A minibinder against a Herpetosiphon flavodoxin-like protein

The target is a flavodoxin-like domain-containing protein from Herpetosiphon, or possibly one domain of it: MIAVYHLNAGSTGIEVRILAEAIRSARNLTWAATPAHADIFVLTGPIPLLLRPALMNVWRDFIVDRAPLIALGRASIDGHPFGRGGLAELPEIQVAAKIDGDPPTVTAIQAGIVQALNARTAKH

The starting binder is a minibinder of 72 residues: SSEYQEKAEAILSEVIDEVIAEAEENGKDVSESSKEAMRKVKESIVELVENMGDIEIGKEAARDLMPFFVDD

Computed backbone of the complex, before any changes:
């Protein structure tokens, strides 16, 4: 089982509902109950300026050495549609996969998870 | 705005308390530095809630971020 932990950084909830369907429809995916149990982290939302310090803290102190991080949806990638935000403005954070779409598809989410896990294995 | 801020503070403080209680139930000892880090994140989320006018977005962000600070 691959445990997925979701981080909402300002999303309206559509991406997490599609993520939930992707997890439910895959036999090898489940929700992580805590960050320590996560095999993969999935971030949604444009990362408003006020959340940036908390996210950087979490990245530096927890995520960077433990599991791959996926950016799910255009808002988390580049702050679309607001012209600023997302992980594009936080270059220290190294994402293992970017799952584009507004909203993304179930298939794209599952493919991005496989991509992120393959990147983890290659770094071993 | 003061009354809405107090409501947001109370709700987000409850999220912190729930995260600490769950961690302690699982045998973890939550440090004072971890608690202080969570309070700083709460302050940022209170400001976010005030700017967006949506407490539920703040609750969701807090529920997702606070567990990182108790998970050694």
């Amino acid at each position: 089982m691959i445990a997925v932990y979701h981080l909402n950084a300002g999303s309206t909830g559509i991406e997490v509902r599609i993520l939930a369907e992707a997890i439910r429809s895959a036999r090898n995916l489940t929700w992580a109950a805590t960050p320590a149990h996560a095999d993969i982290f999935v971030l949604t939302g444009p990362i408003p300026l006020l959340l940036r310090p908390a996210l950087m803290n979490v990245w530096r102190d927890f995520i960077v050495d433990r599991a791959p991080l996926i950016a799910l949806g255009r808002a988390s990638i580049d702050g679309h549609p607001f012209g600023r935000g997302g992980l594009a403005e936080l270059p220290e954070i190294q994402v293992a996969a970017k799952i584009d779409g507004d909203p993304p598809t179930v298939t794209a989410i599952q493919a991005g998870i496989v991509q992120a896990l393959n990147a983890r294995t290659a770094k071993h | 705005s003061s009354e809405y801020q107090e409501k947001a503070e109370a709700i987000l403080s409850e999220v912190i308390d729930e995260v600490i209680a769950e961690a302690e139930e699982n045998g973890k000892d939550v440090s004072e530095s971890s608690k202080e880090a969570m309070r700083k994140v709460k302050e940022s989320i209170v400001e976010l809630v005030e700017n967006m006018g949506d407490i539920e977005i703040g609750k969701e962000a807090a529920r997702d971020l606070m567990p990182f600070f108790v998970d050694d």

The site on the target takes in a strand running from Y5 to N8, a helical stretch from L49 to I63, the neighbouring F41, and a short segment from T34 to A36. Much of it is hydrophobic, with charged groups at D61 and R66. All structures and binding effects here are computed, with each interface modelled and assessed rather than measured. The starting binder has no reliable placement on the target, and each mutant is made from the best design so far and compared with it.

Should the binder carry D71->T, its affinity for the target is predicted to rise. The binder now takes a definite position, with the threonine in its C-terminal tail resting on the target's P35 and F62. Threonine's methyl group plausibly suits these nonpolar rings better than a short carboxylate does. The edit is carried forward.

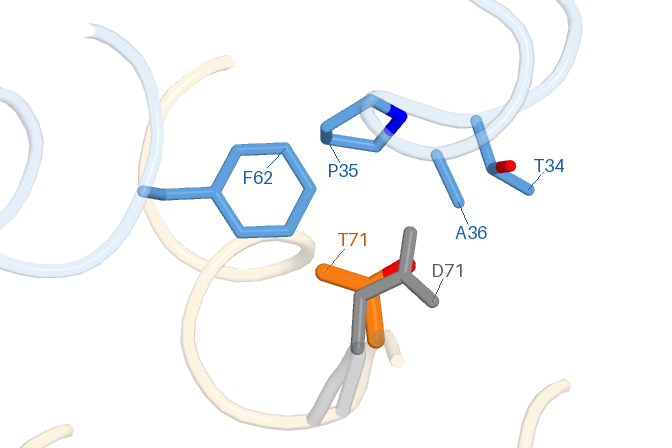
D71->T beside the target's T34, P35, A36 and F62, with the old side chain gray, the new one orange and target residues blue. These views use one predicted model apiece and draw its polar contacts as dashes; the description keeps to bonds found in a majority of the models.

What E60->M and D64->E do together is greatly reduce predicted binding. In the binder's third helix, E60 only grazes the target's N8, while D64 lies on L7 and hydrogen bonds with Y5 and the backbone of N8. The mutant has no dependable pose. A longer side chain at 64 may overshoot the strand, but the two effects cannot be separated. Both edits are dropped.

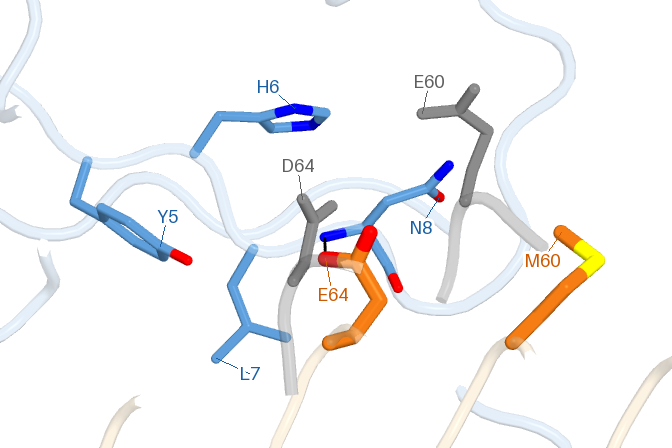
E60->M and D64->E beside the target's Y5, H6, L7 and N8.

If the binder is edited by T71->E, it is expected to bind more strongly. Glutamate keeps the contacts with the target's P35 and F62 and reaches A36 too, although the binder's D72 loses a backbone hydrogen bond to the target's R66. Negative charge is evidently tolerated here, and reach may be what the original aspartate lacks. E71 is kept.

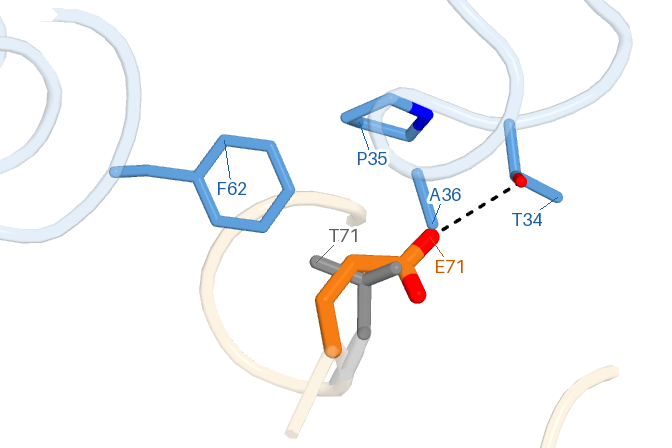
T71->E beside the target's T34, P35, A36 and F62.

Should the binder carry F68->Y and F69->M, its predicted affinity falls sharply. The binder's F68 sits in a pocket formed by the target's Y5, L7, P35, F41, V58, F62 and I63, and F69 lies against V58. After the edits the binder cannot be placed with confidence. A hydroxyl could be costly to bury in so greasy a pocket, though the methionine may share the blame. Both phenylalanines stay.

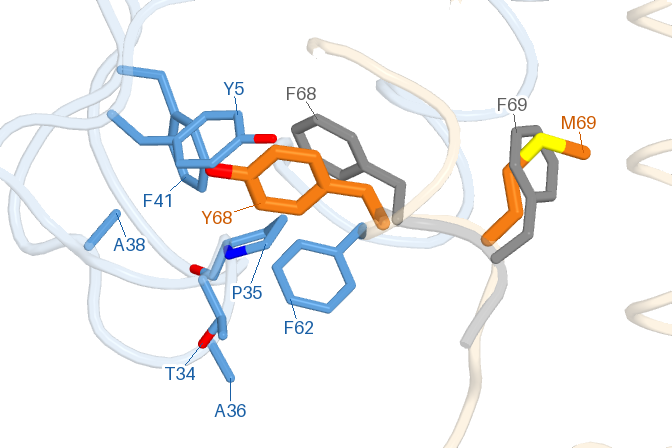
F68->Y and F69->M, laid onto the earlier pose, with the target's Y5, P35, F41 and F62.

The effect of D64->N and F69->Y is to boost modelled binding. Asparagine retains the aspartate's contacts with the target's Y5, L7 and N8 and adds a hydrogen bond to the backbone of H6. Its amide can donate as well as accept, which may suit a strand's backbone. Y69 merely brushes the target's A54, N57 and V58, where phenylalanine lay firmly on V58. Elsewhere, the binder's I57 meets the target's T12, and its E60 loses a hydrogen bond to N8. The edits go forward and share the credit.

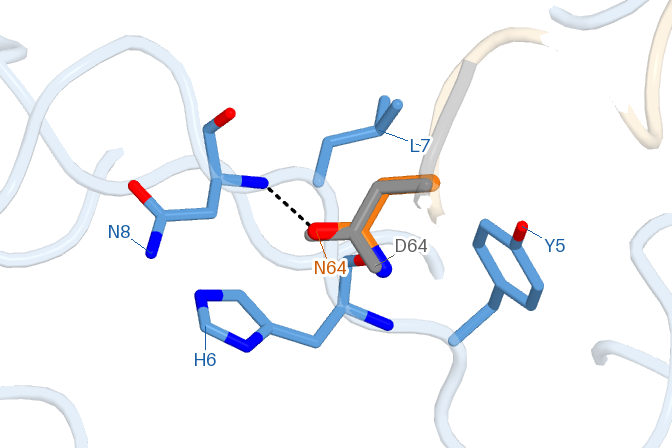
D64->N beside the target's Y5, H6, L7 and N8.

Edited by L48->F and F68->T, the binder is predicted to bind far less strongly. L48, in its second helix, rests on the target's P48 and L51, and F68 occupies the pocket. No convincing complex forms once they are replaced. Threonine would leave much of the pocket empty, and a ring at 48 might also crowd the surface. Neither is retained.

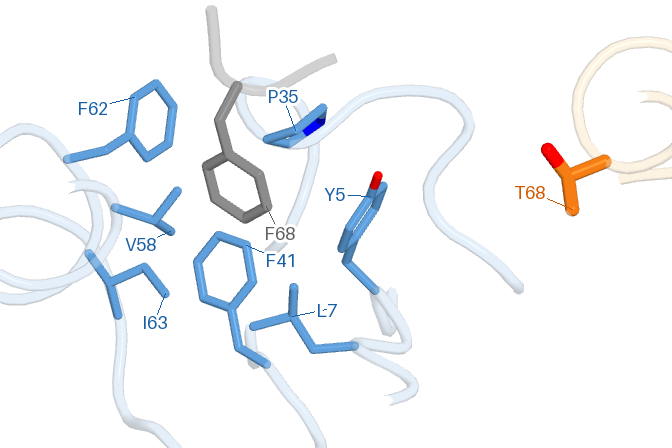
F68->T, laid onto the earlier pose, with the target's Y5, L7, F41, V58 and F62.

Should the binder carry F68->H and E71->Q, its computed affinity drops steeply. By now E71 hydrogen bonds to the target's T34 and the backbone of A36, besides touching P35 and F62. The mutant's position is uncertain. Histidine offers the pocket a ring, but a smaller and more polar one, and glutamine gives up the tail's charge at 71. Either could contribute, and both are discarded.

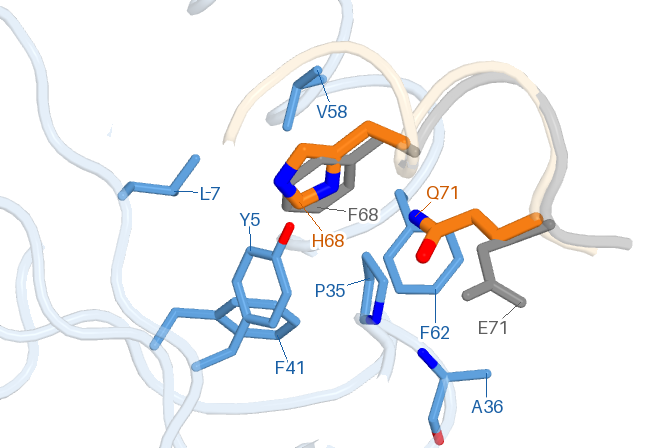
F68->H and E71->Q, laid onto the earlier pose, with the target's Y5, P35, A36 and F62.

What V41->I and P67->S do is strengthen predicted binding. Serine lies on the target's P35 as proline did, and isoleucine touches the target's A54 more lightly than valine did. The binder's I45 gains the target's L51, I57 gains G10, and E60 bonds to H6, while E71 lets go of T34 and F62. The edited residues' own contacts do not explain the gain, although replacing a proline may let the third helix settle better. Both edits are kept.

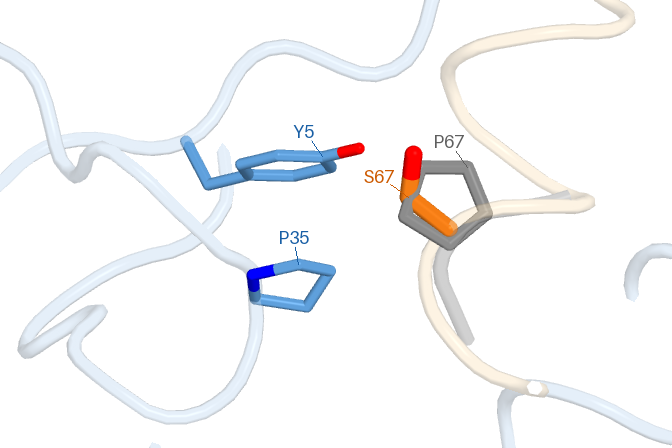
P67->S beside the target's Y5 and P35.

If the binder is edited by L65->Y and D72->N, it is expected to bind much less strongly. L65, in the third helix, lies on the target's L51 and V58. Tyrosine adds L7, N8, A54 and L55, with a hydrogen bond to the backbone of N8, and residue 72 makes no lasting contact in either form. Yet the binder's I45, I57 and E71 lose their holds on the target's L51, G10 and A36 backbone, respectively. The large ring may prop the surfaces apart. The pair is set aside.

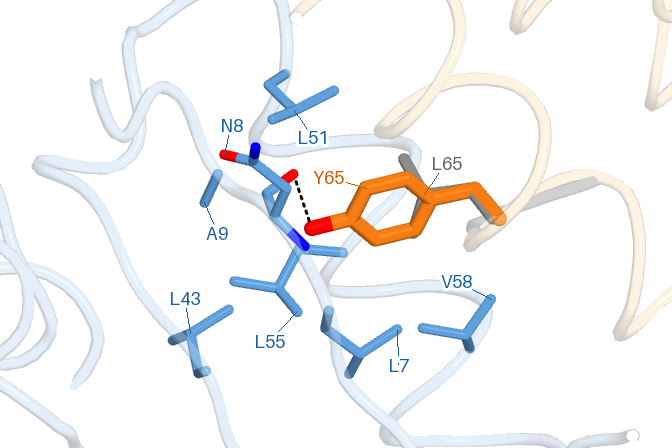
L65->Y beside the target's L7, N8, L51, L55 and V58.

Should the binder carry M52->E and E71->T, its modelled affinity rises. M52 only skims the target's P48, whereas E71 touches P35 and A36 and now forms a salt bridge with R66. Neither replacement holds a steady contact. The helices shift, so that the binder's I41, S44 and D54 meet the target's A54, P53 and L50, while its E47, L48 and E60 lose contacts. The cause of the gain is unclear, but the salt bridge appears dispensable. Both edits go forward.

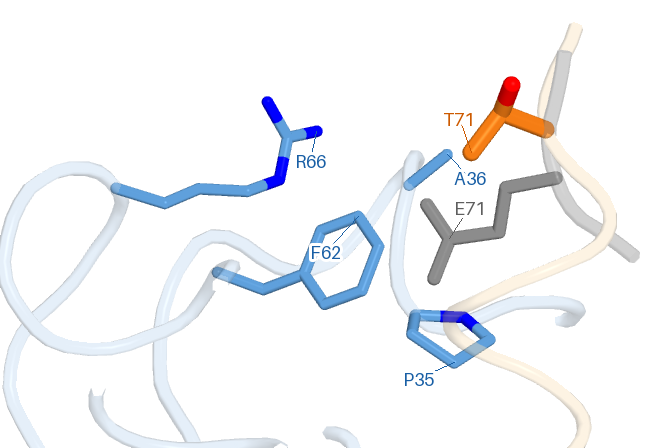
E71->T beside the target's P35, A36, F62 and R66.

What L65->Y does by itself is cut predicted binding severely. Leucine here sits on the target's A54, L55 and V58, and tyrosine trades V58 for L7. The binder's E47 picks up the target's L50, but its S44, D54 and I57 come away from P53, L50 and P48. Tyrosine is thus harmful without any change at 72, probably because it displaces its neighbours. L65 stays.

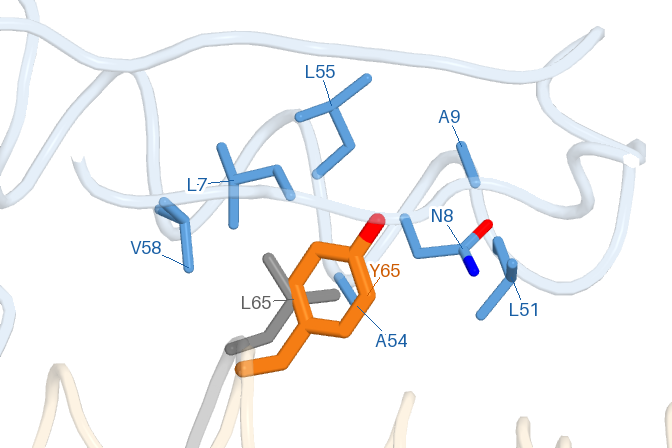
L65->Y beside the target's L7, A54, L55 and V58.

With N64->F and F68->E, the binder is predicted to bind far more weakly. N64 touches the target's L7 and bonds to the backbone of N8, and F68 still fills the pocket. The mutant finds no settled position. Phenylalanine's side chain cannot make that hydrogen bond, and glutamate would put a charge among hydrophobic walls. Both edits are abandoned.

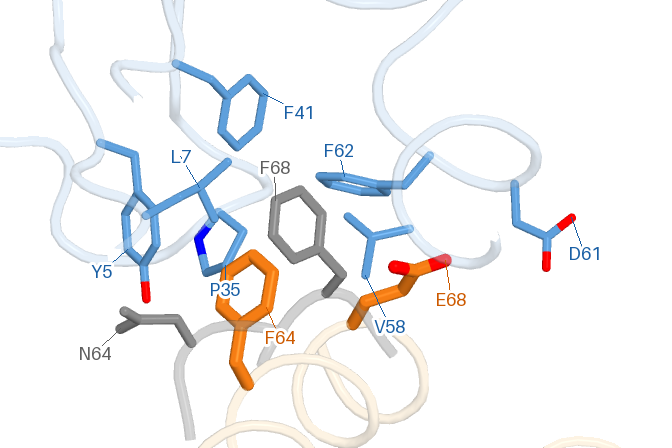
N64->F and F68->E with the target's Y5, L7, F41, V58 and F62.

Should the binder carry L65->I, its expected affinity falls a long way. Leucine's fit on the target's A54, L55 and V58 gives way to a complex that cannot be modelled reliably. Isoleucine is the same size and similarly hydrophobic but branches nearer the backbone, so shape seems to matter here. Leucine is retained.

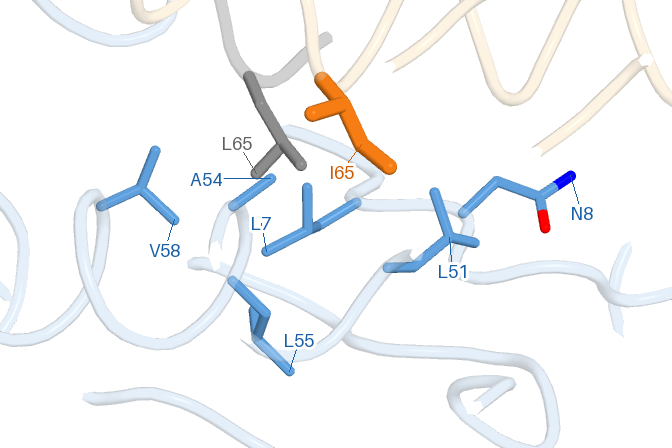
L65->I beside the target's L51, A54, L55 and V58.

The effect of E60->M with L65->I is a large loss of predicted binding. This mutant does have a pose, in which isoleucine touches the target's A54 but misses L55 and V58, supporting the idea of a poor fit. Methionine lies more closely on the target's N8 than glutamate did, and the binder's I57 gains L50, but its N64 loses the bond to the N8 backbone. Neither edit is kept.

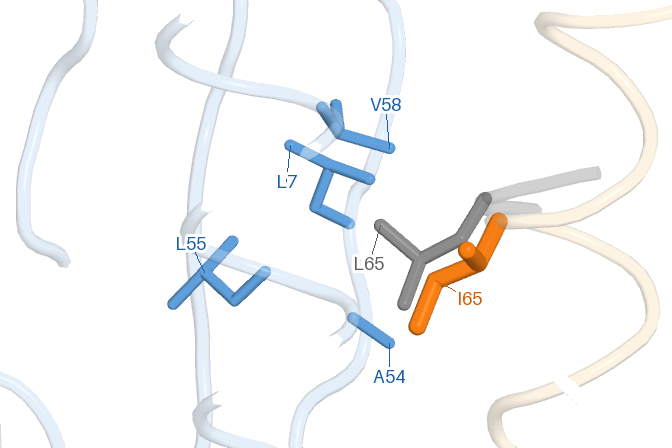
L65->I beside the target's L7, A54, L55 and V58.

If the binder is edited by T71->Y and D72->N, it is expected to bind more tightly. Neither old residue has a persistent contact, whereas tyrosine lies on the target's T34 and P35 and asparagine on F62. Aromatic rings stack well on proline, and a less acidic tail may settle more easily on this surface, though neither effect is isolated. The binder's L48 gains the target's L49, N64 gains packing on Y5 while losing its N8 bond, and Y69 packs less against D61. Both edits are carried forward.

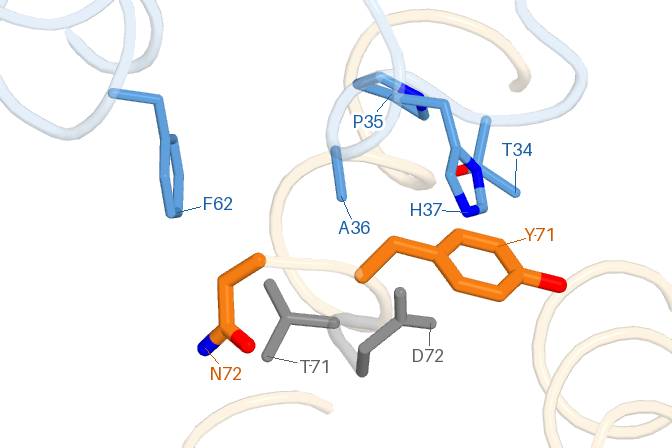
T71->Y and D72->N beside the target's T34, P35, A36 and F62.

Should the binder carry A61->H, its predicted affinity drops sharply. This alanine in the third helix sits against the target's L51. Histidine keeps that contact, reaches A9 and bonds to the backbone of N8. Although the binder's E47, L48 and N64 gain contacts, its I41, S44 and I45 lift off the target's A54, P53 and L51. The added bulk seems to lever part of the second helix away, and alanine stays.

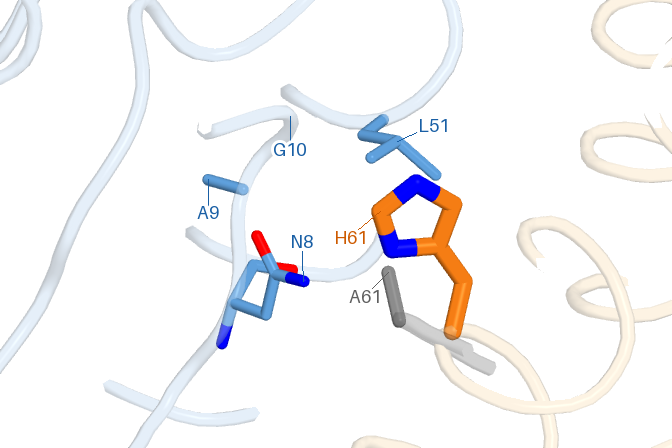
A61->H beside the target's N8, A9, G10 and L51.

What I45->F and L65->N do is weaken computed binding greatly. The binder's I45 rests on the target's L51, and L65 on A54, L55 and V58. With both changed, no trustworthy pose remains. Asparagine resembles leucine in outline but brings a polar amide to a nonpolar patch, and phenylalanine may be too large at 45. Both are dropped.

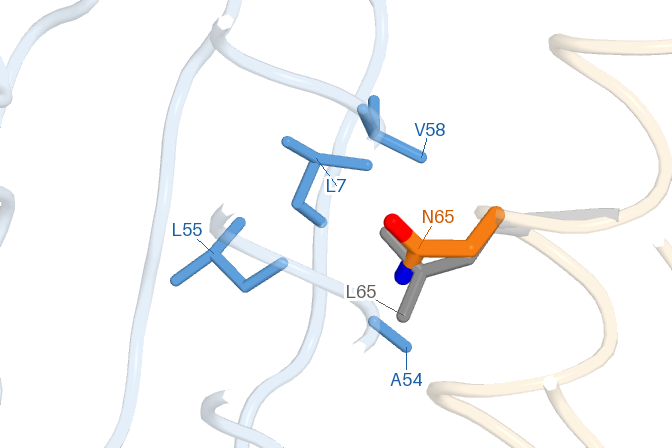
L65->N, laid onto the earlier pose, with the target's L7, A54, L55 and V58.

Edited by L48->S and Y71->R, the binder is predicted to bind less strongly. Serine keeps leucine's contact with the target's L50 but loses L49. Arginine moves from the target's T34 and P35 to A36, bringing its positive charge close to R66. The binder's N64 exchanges the target's Y5 for the N8 backbone, and Y69 gains N57 and D61. Lost packing and charge repulsion could each account for the decline. Neither edit is adopted.

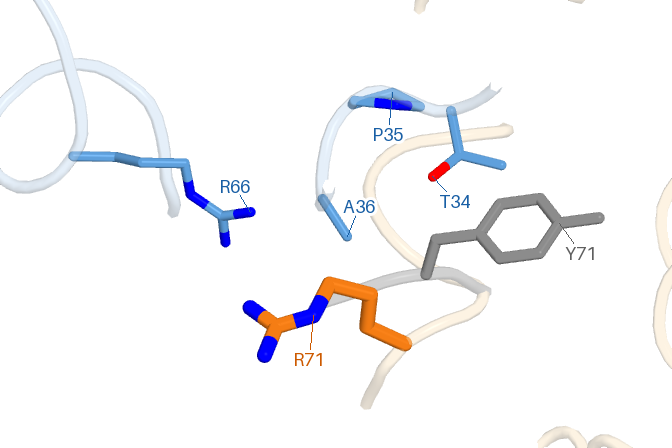
Y71->R beside the target's T34, P35, A36 and R66.

The best design overall carries V41->I, M52->E, D64->N, P67->S, F69->Y, D71->Y and D72->N. It has a confidently modelled interface and is predicted to bind far better than the start: SSEYQEKAEAILSEVIDEVIAEAEENGKDVSESSKEAMRKIKESIVELVENEGDIEIGKEAARNLMSFYVYN

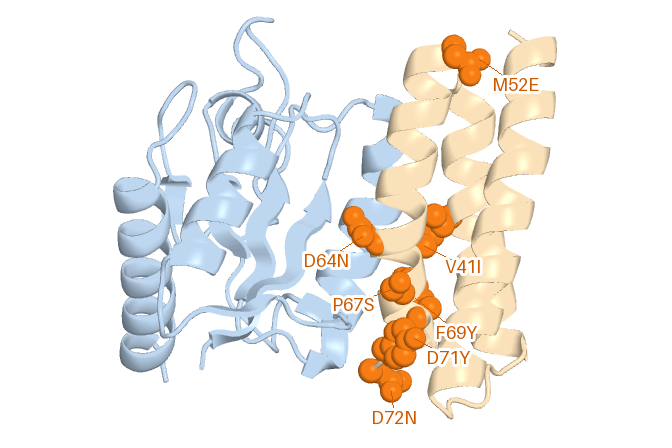
The final complex, with the target pale blue, the binder pale orange and side chains that differ from the start as orange spheres.

The predictions favor an interface centred on the binder's third helix. Phenylalanine at 68 fills the pocket between the target's Y5, L7, P35, F41, V58, F62 and I63. Every mutant replacing it fares far worse, though each also carries another edit. Position 65 calls for leucine against the target's A54, L55 and V58, and position 61 for a small residue against L51. Tyrosine or isoleucine at 65 and histidine at 61 are each very costly alone.

Around this core, the predictions favor a short amide at binder position 64 beside the target's strand, and tyrosine at 69, which ends up on the target's V58 and F62 with a hydrogen bond to D61. The binder's aliphatic I41, I45, L48 and I57 cover the target from P48 to A54. The tail is more tolerant and does best with Y71 on the target's P35 and N72 on F62. The things to avoid are polar groups in the pocket, probably positive charge near the target's R66, and bulky side chains that win local contacts while pushing the rest of the interface away.